# Shaping a minibinder for a bacterial adenylyltransferase

Our target is a probable nicotinate-nucleotide adenylyltransferase from bacteria. The site spans several helices and loops, where nonpolar and aromatic side chains lie among charged ones.

Target sequence: MAAPLLLYGGTFDPPHAAHGRLPQLAAKAIGASRVVWIPAAQNPLRTERSAPPSDRIAMLRALLAGNADAEIDQRELQRGGPSYFVDTLRSFRAEDAKTPLRFLIGADQALQFRRWHDWESILDLADPVIAPRPPHDRLALEVVLEQLDEGQSRPGWWRGSVLDLPLDDASATKLREALSDSDEAALEAGIPESVLSVIRDRGLYGRSNA

The starting minibinder, 66 residues long: MKRIMTFEEFKKERKEIKLEYAKAALEIKLKQGDLEKAKEIIKSYYDSLNEPVIDEYSFSNKIVEE

The two are predicted to dock like this:
């Protein structure tokens, strides 16, 4: 039985400590030997500006610098036009016909997963790993997922996929607010010094060395 | 059956689901008598009300079409 490959997509805008830690915990829990961080392409329907891809990659590398085994895969950023996760999975499967694929998503993502483009094909290609959102536990998330299954195809798609791990409570919006306050606030909110250094060097989120 | 959701409908649905998630979590902790965790859940829910819907994978994976 081959160890699965764990895929972790996100905007990483900015990345924070939980983005580095959570996939490692998930990989241990499911027996994955490899974890691949996949920075998302820009959503063409998004009206708010995000940090440029090169800056998000630099921050992600800084976050992961202490992890010699970390892999960052830029295929979504190198794709022209809209980039859907199902296409990412198809490209991984085209490169490796047999390795089981797992993908890590948070609770909020799981609760709207049926809205993802071609979500049923995603499940044909890979199995989820779902992180509950602290302070909520696995049971609460499963209750809501069960309710959302009523009258839908693929009921129970999430069964056996919800992690039972402690998780930090952070969000990109709170992190940007902390960055506006001070370096100390940003560190308290979960932005590691290595990432904060990149943010300042590149003048991101209203911060600079000046 | 449902048409393809607009981005505003997506955001409204996310907000409703977050409320249902928080309600389920709170009910469980109240039944367990864990008042400190119940307080954490309430705080977390209020904090989440200020979060914009910027989940790139959910949004990039296509919720909105006009």
């Amino acid at each position: 039985m081959a160890a699965p490959l764990l895929l972790y997509g996100g905007t990483f805008d900015p990345p924070h400590a939980a983005h580095g830690r959570l996939p490692q915990l998930a990989a241990k829990a499911i027996g994955a030997s490899r974890v691949v961080w996949i920075p998302a392409a820009q959503n063409p329907l998004r009206t708010e500006r995000s940090a440029p891809p090169s800056d998000r990659i630099a921050m992600l590398r800084a976050l992961l610098a202490g992890n010699a085994d970390a892999e960052i895969d830029q295929r979504e950023l190198q794709r022209g036009g809209p980039s859907y996760f199902v296409d990412t999975l198809r490209s991984f499967r085209a490169e490796d016909a047999k390795t089981p694929l797992r993908f890590l998503i948070g609770a909020d993502q799981a609760l709207q997963f049926r809205r993802w483009h071609d979500w049923e094909s995603i499940l044909d290609l890979a199995d989820p790993v779902i992180a509950p959102r602290p302070p909520h536990d696995r049971l609460a998330l499963e209750v809501v997922l069960e309710q959302l299954d009523e009258g839908q195809s693929r009921p129970g798609w999430w069964r056996g996929s919800v992690l039972d791990l402690p998780l930090d409570d952070a969000s990109a919006t709170k992190l940007r607010e902390a960055l506006s306050d001070s370096d100390e606030a940003a560190l308290e909110a979960g932005i590691p010094e290595s990432v904060l250094s990149v943010i300042r060097d590149r003048g991101l989120y209203g911060r600079s060395n000046a | 059956m449902k048409r393809i959701m607009t981005f505003e409908e997506f955001k409204k649905e996310r907000k409703e689901i977050k409320l249902e998630y928080a309600k389920a979590a709170l009910e469980i902790k109240l039944k367990q008598g864990d008042l400190e965790k119940a307080k954490e859940i309430i705080k977390s829910y209020y904090d989440s009300l200020n979060e914009p819907v910027i989940d790139e994978y959910s949004f990039s994976n296509k919720i909105v079409e006009e």

The structures and outcomes we discuss are computed predictions, plausible but unverified by measurement. Each round mutates the binder, working from the best design so far and comparing the result with it.

## Round 1: Ser44 to Phe and Asp47 to Glu

Do these two mutations sacrifice binding strength? Yes, the predicted sacrifice is large.

In the binder's second helix, Ser44 rests against target Pro135, while Asp47 has no steady partner. The mutant cannot be placed reliably on the target. Phenylalanine may be too bulky here, but we cannot separate the two mutations. We keep the starting design.

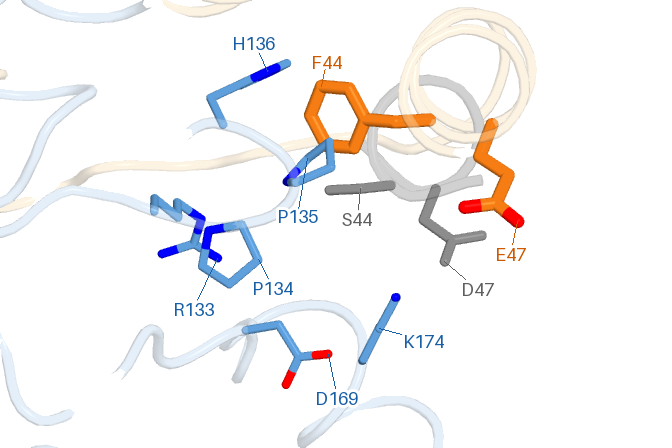
Ser44 to Phe and Asp47 to Glu near target Pro135 and His136, with old side chains gray, new ones orange and target residues blue. In every panel, a dashed line is a polar contact in that particular model; the text goes by what most predictions agree on, which may be fewer bonds.

## Round 2: Phe10 to Leu

Would you call Phe10 to Leu a gain, a loss or neutral for binding? Neutral, as modelled.

Phe10, in the binder's first helix, leans on target Gln112. Leucine hydrogen-bonds to that residue through its backbone and touches target Arg115, so a smaller nonpolar side chain seems adequate. With nothing gained, Phe10 stays.

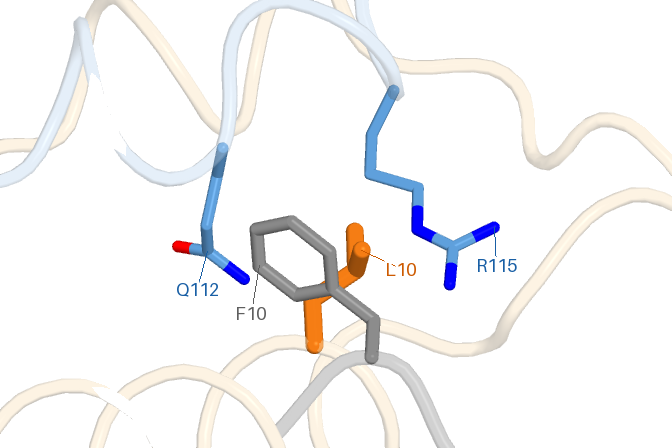
Phe10 to Leu beside target Gln112 and Arg115.

## Round 3: Glu13 to Trp and Asn50 to His

What is your best estimate: does this pair strengthen, weaken or preserve binding? It weakens it, by the computed estimate.

Binder Glu13, in the first helix, forms a salt bridge with target Arg115; binder Asn50, in the second, makes no lasting contact. Tryptophan cannot pair charges with arginine, which is a plausible cause, though we have two mutations and no trustworthy structure of the new complex. We take neither.

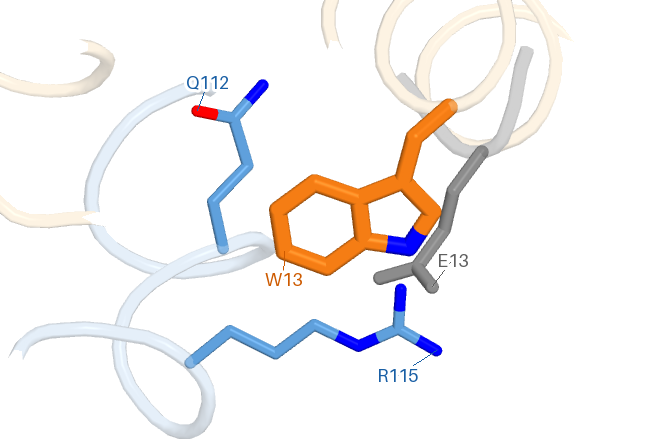
Glu13 to Trp beside target Gln112 and Arg115.

## Round 4: Glu51 to Asn

If you tried Glu51 to Asn, what would you anticipate? Essentially no change in predicted binding.

This binder loop residue gives up a salt bridge with target Arg133 and contact with target Ser171, meeting target Lys174 instead. Binder Val53 takes over the serine contact. The bridge appears dispensable, but we retain Glu51.

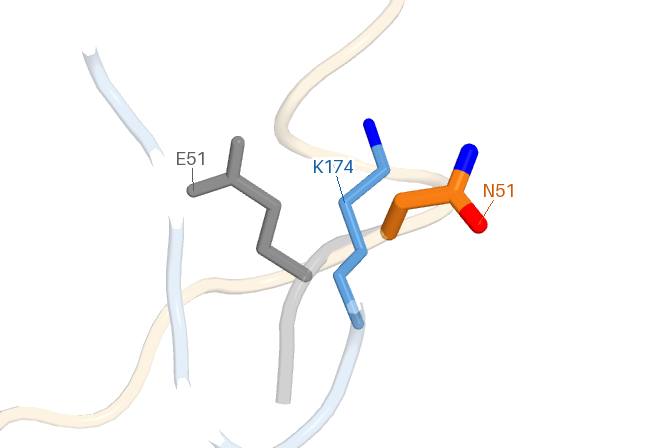
Glu51 to Asn near target Lys174, with the old binder overlaid on the new pose.

## Round 5: Ile54 to Glu and Phe59 to Ser

Will the target be bound less tightly after these mutations? No, more tightly, the prediction says.

Both lie in the binder's long loop. Ile54 grazes target Thr11, Ala172, Thr173 and Arg176, and glutamate grazes only the first. Serine surrenders the phenylalanine's contacts with target Asn43 and Leu45. These local changes do not explain the gain. However, the binder shifts, bringing its Phe7 against target Arg46 and its Phe10 against target Arg115, so it may sit better overall. We carry both mutations forward.

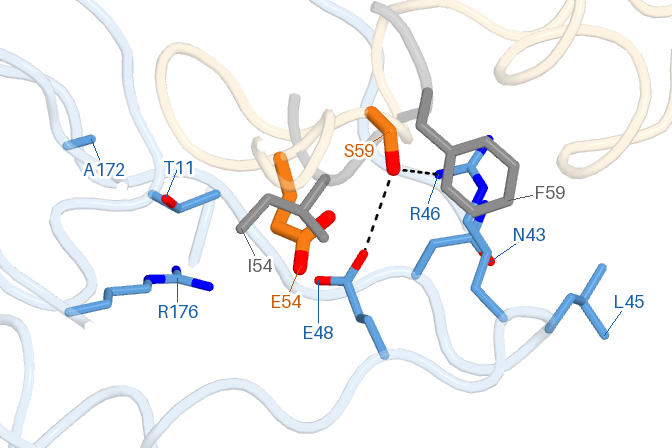
Ile54 to Glu and Phe59 to Ser among target Thr11, Asn43, Leu45 and Arg176.

## Round 6: Glu65 to Leu

Does Glu65 to Leu cost binding strength? Yes, predicted strength falls.

Glu65, in a strand near the binder's end, has no stable hold on the target, and leucine only brushes target Arg115. Elsewhere, binder Phe7 loses target Arg46, so the cost may be indirect. We keep the glutamate.

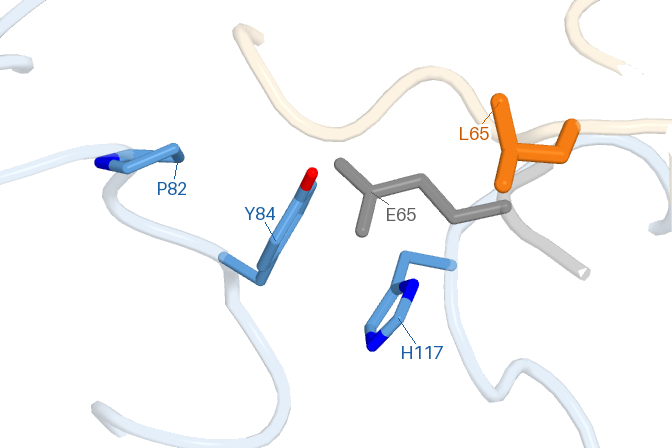
Glu65 to Leu with target Pro82, Tyr84 and His117.

## Round 7: Ile17 to Leu

Is Ile17 to Leu a gain, a loss or neutral? A gain in predicted binding.

From the binder's first helix, Ile17 nestles against target Leu111 and Gln112. Leucine keeps those neighbours and also reaches target Leu148. The two side chains are the same size, but leucine branches farther from the backbone, which probably suits this nonpolar patch better. Leu17 joins the best design so far.

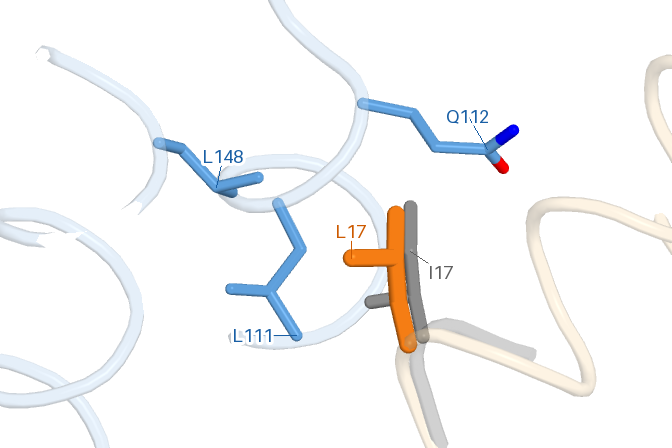
Ile17 to Leu among target Leu111, Gln112 and Leu148.

## Round 8: Ser60 to Met

Would you estimate that Ser60 to Met strengthens, weakens or preserves binding? It preserves it, by this prediction.

Ser60, in the binder's loop, has no consistent partner at this stage. Methionine reaches target Trp116, but that added contact apparently brings little. We stay with serine.

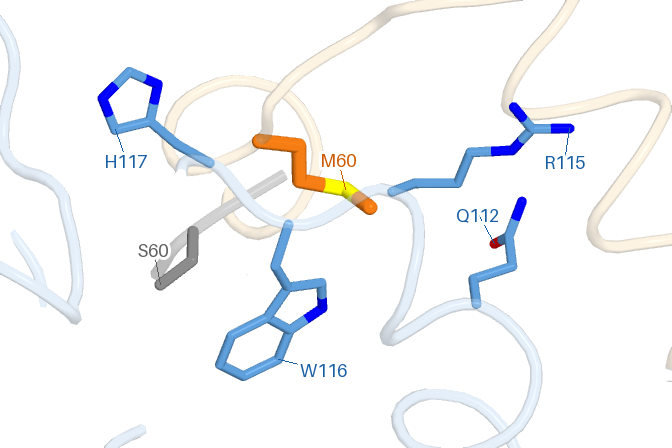
Ser60 to Met near target Arg115, Trp116 and His117, with the old binder overlaid on the new pose.

## Round 9: Lys62 to Tyr

What would you anticipate from Lys62 to Tyr? Essentially no change in modelled binding.

Lys62, just before the binder's closing strand, skims target Arg115 and His117. Tyrosine lies against target Leu45, Gln112, Arg115 and Trp116, hydrogen-bonding to the tryptophan. Meanwhile, binder Phe10 loses contacts with target Gln112 and Arg115, perhaps cancelling the benefit. Lys62 remains.

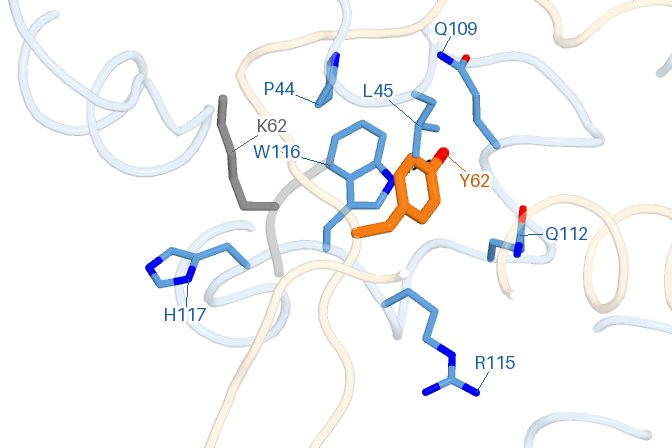
Lys62 to Tyr among target Leu45, Gln112, Arg115 and Trp116.

## Round 10: Glu13 to Ile and Ile28 to Leu

Will the target be held less tightly after this pair? Yes, far less tightly, as computed.

Both sit in the binder's first helix. Leu28 touches target Leu139 and Ala140, just as isoleucine does. Ile13 still meets target Arg115 but forfeits the salt bridge and a hydrogen bond to target Gln112. Binder Phe10 and Arg14 lose their hydrogen bonds to that glutamine too. The broken polar network is the likelier cause, though the pairing prevents a firm assignment. We discard both.

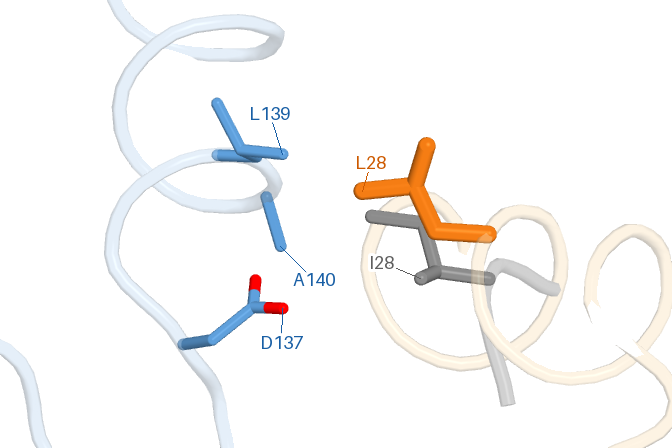
Ile28 to Leu beside target Asp137, Leu139 and Ala140.

## Round 11: Ile63 to Glu

Does Ile63 to Glu sacrifice binding strength? No, predicted strength improves.

In the binder's closing strand, Ile63 scarcely reaches target His117. Glutamate settles against it with a hydrogen bond and adds a backbone-to-backbone bond with target Arg115. The binder also shifts, and its Glu56 bonds to the backbone of target Thr11. A hydrogen-bond acceptor seems to suit this polar edge better than a hydrocarbon. We adopt Glu63.

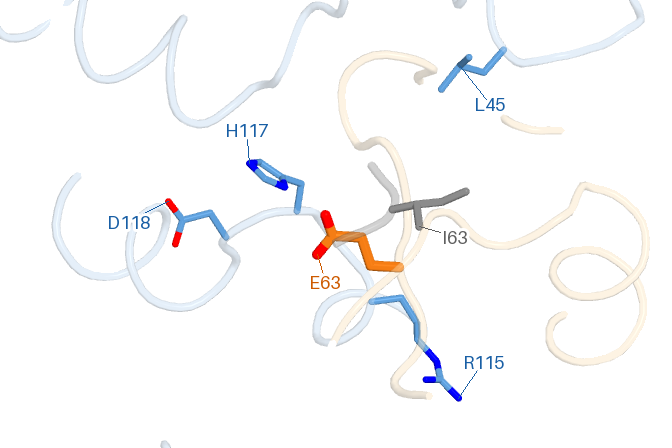
Ile63 to Glu near target Arg115, His117 and Asp118.

## Round 12: Ala24 to Met

How would you label Ala24 to Met: gain, loss or neutral? A loss in predicted binding.

Ala24, on the binder's first helix, fits against target Ala140 and Val143. Methionine adds target Val144, but binder Leu17 loses target Gln112 and binder Tyr57 loses target Ala40. The longer side chain may nudge the rest of the interface out of place. Alanine stays.

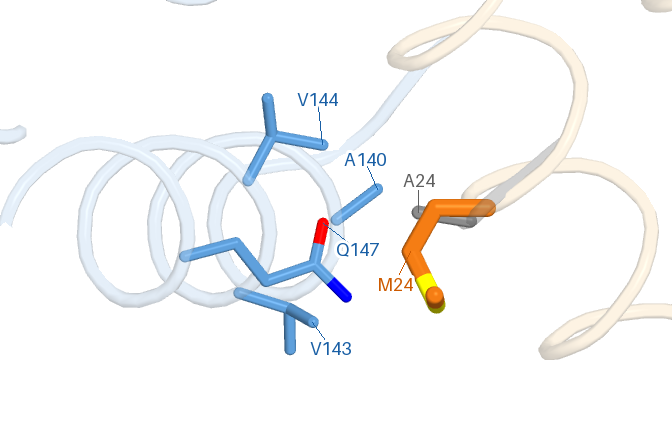
Ala24 to Met beside target Ala140, Val143 and Val144.

## Round 13: Phe7 to His and Glu40 to Asp

By your best estimate, do these mutations strengthen, weaken or preserve binding? They are predicted to weaken it.

In the binder's first helix, position 7 trades target Arg46 for target Leu45. In the second, position 40 still touches target Pro135. Salt bridges also vanish between binder Lys18 and target Asp108, and between binder Glu54 and target Arg176. Those losses may matter, but either mutation could be responsible. Neither is kept.

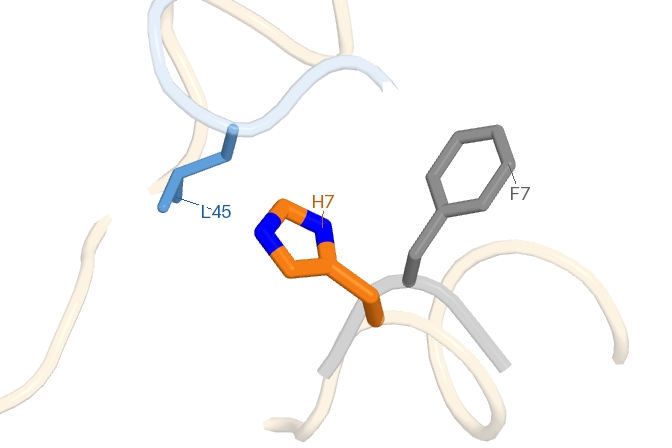
Phe7 to His near target Leu45, with the old binder overlaid on the new pose.

## Round 14: Glu54 to Tyr

If you tried Glu54 to Tyr, what outcome would you expect? Predicted binding is about the same.

By now Glu54, in the binder's loop, hydrogen-bonds to target Thr173 and pairs with target Arg176. Tyrosine instead rests against that arginine and target Thr11, so ring contact may compensate for the lost charge. We keep Glu54.

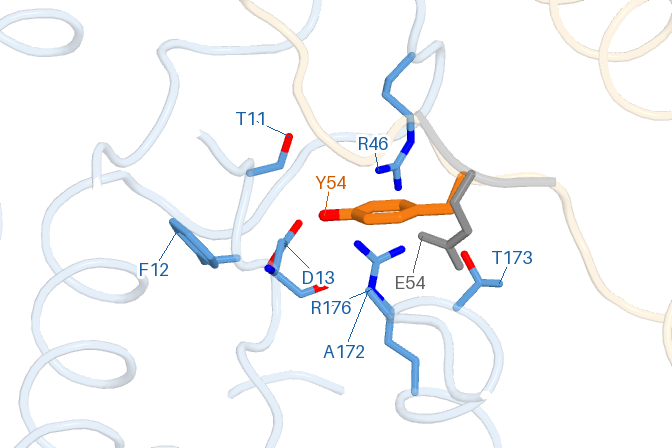
Glu54 to Tyr among target Thr11, Thr173 and Arg176.

## Round 15: Glu13 to Gln

Will the target be bound less tightly after Glu13 to Gln? Yes, much less tightly, by prediction.

Glutamine has nearly the shape of glutamate and hydrogen-bonds to target Gln112 and Arg115, but it cannot form the salt bridge with the arginine. Farther away, binder Tyr57 loses its hold on target Ala40 and Glu76. This lone mutation suggests that the negative charge itself matters, consistent with the tryptophan and isoleucine variants. Glu13 stays.

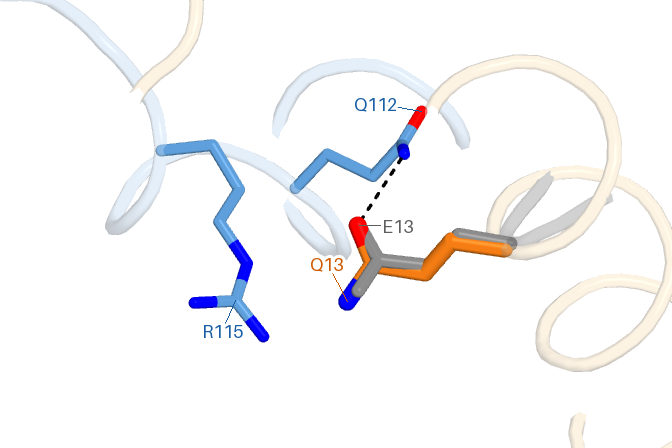
Glu13 to Gln beside target Gln112 and Arg115.

## What does this target want from a binder?

The best design overall carries Ile17 to Leu, Ile54 to Glu, Phe59 to Ser and Ile63 to Glu. Its interface is confidently modelled, and its predicted binding is far better than that of the starting design.

Final sequence: MKRIMTFEEFKKERKELKLEYAKAALEIKLKQGDLEKAKEIIKSYYDSLNEPVEDEYSSSNKEVEE

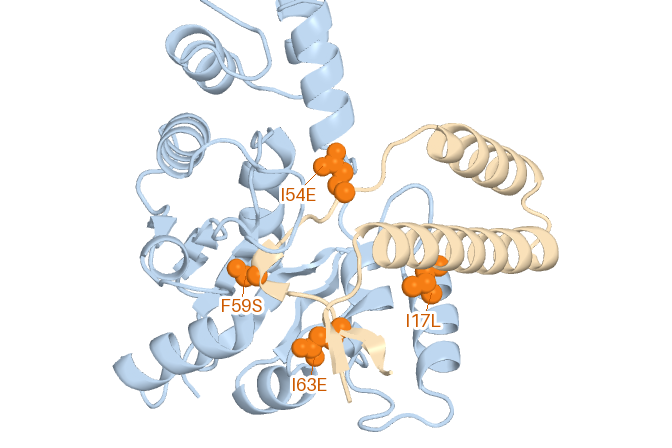
The final complex, with the target pale blue, the binder pale orange and the mutated side chains as orange spheres.

The predictions favor a first helix with a well-fitted nonpolar face: leucine at binder position 17 reaching target Leu148, and a small alanine at 24. Binder Tyr21, against target Leu111 and His136, and binder Tyr57, against target Phe85 and Trp116, look like anchors, though neither is tested by mutation.

They also favor glutamate at binder position 13, facing target Arg115, and at 63, facing target His117. Binder Glu54 and Ser59 are favored as a pair, although tyrosine serves about as well at 54. Binder positions 10, 51, 60 and 62 tolerate the replacements tried without benefit.

Above all, the predictions argue against removing the charge at binder position 13. They also disfavor methionine at 24, leucine at 65, and the paired mutations tried at 44 and 47 and at 7 and 40. Added contact alone is a poor guide here, so check what each new side chain costs elsewhere in the interface.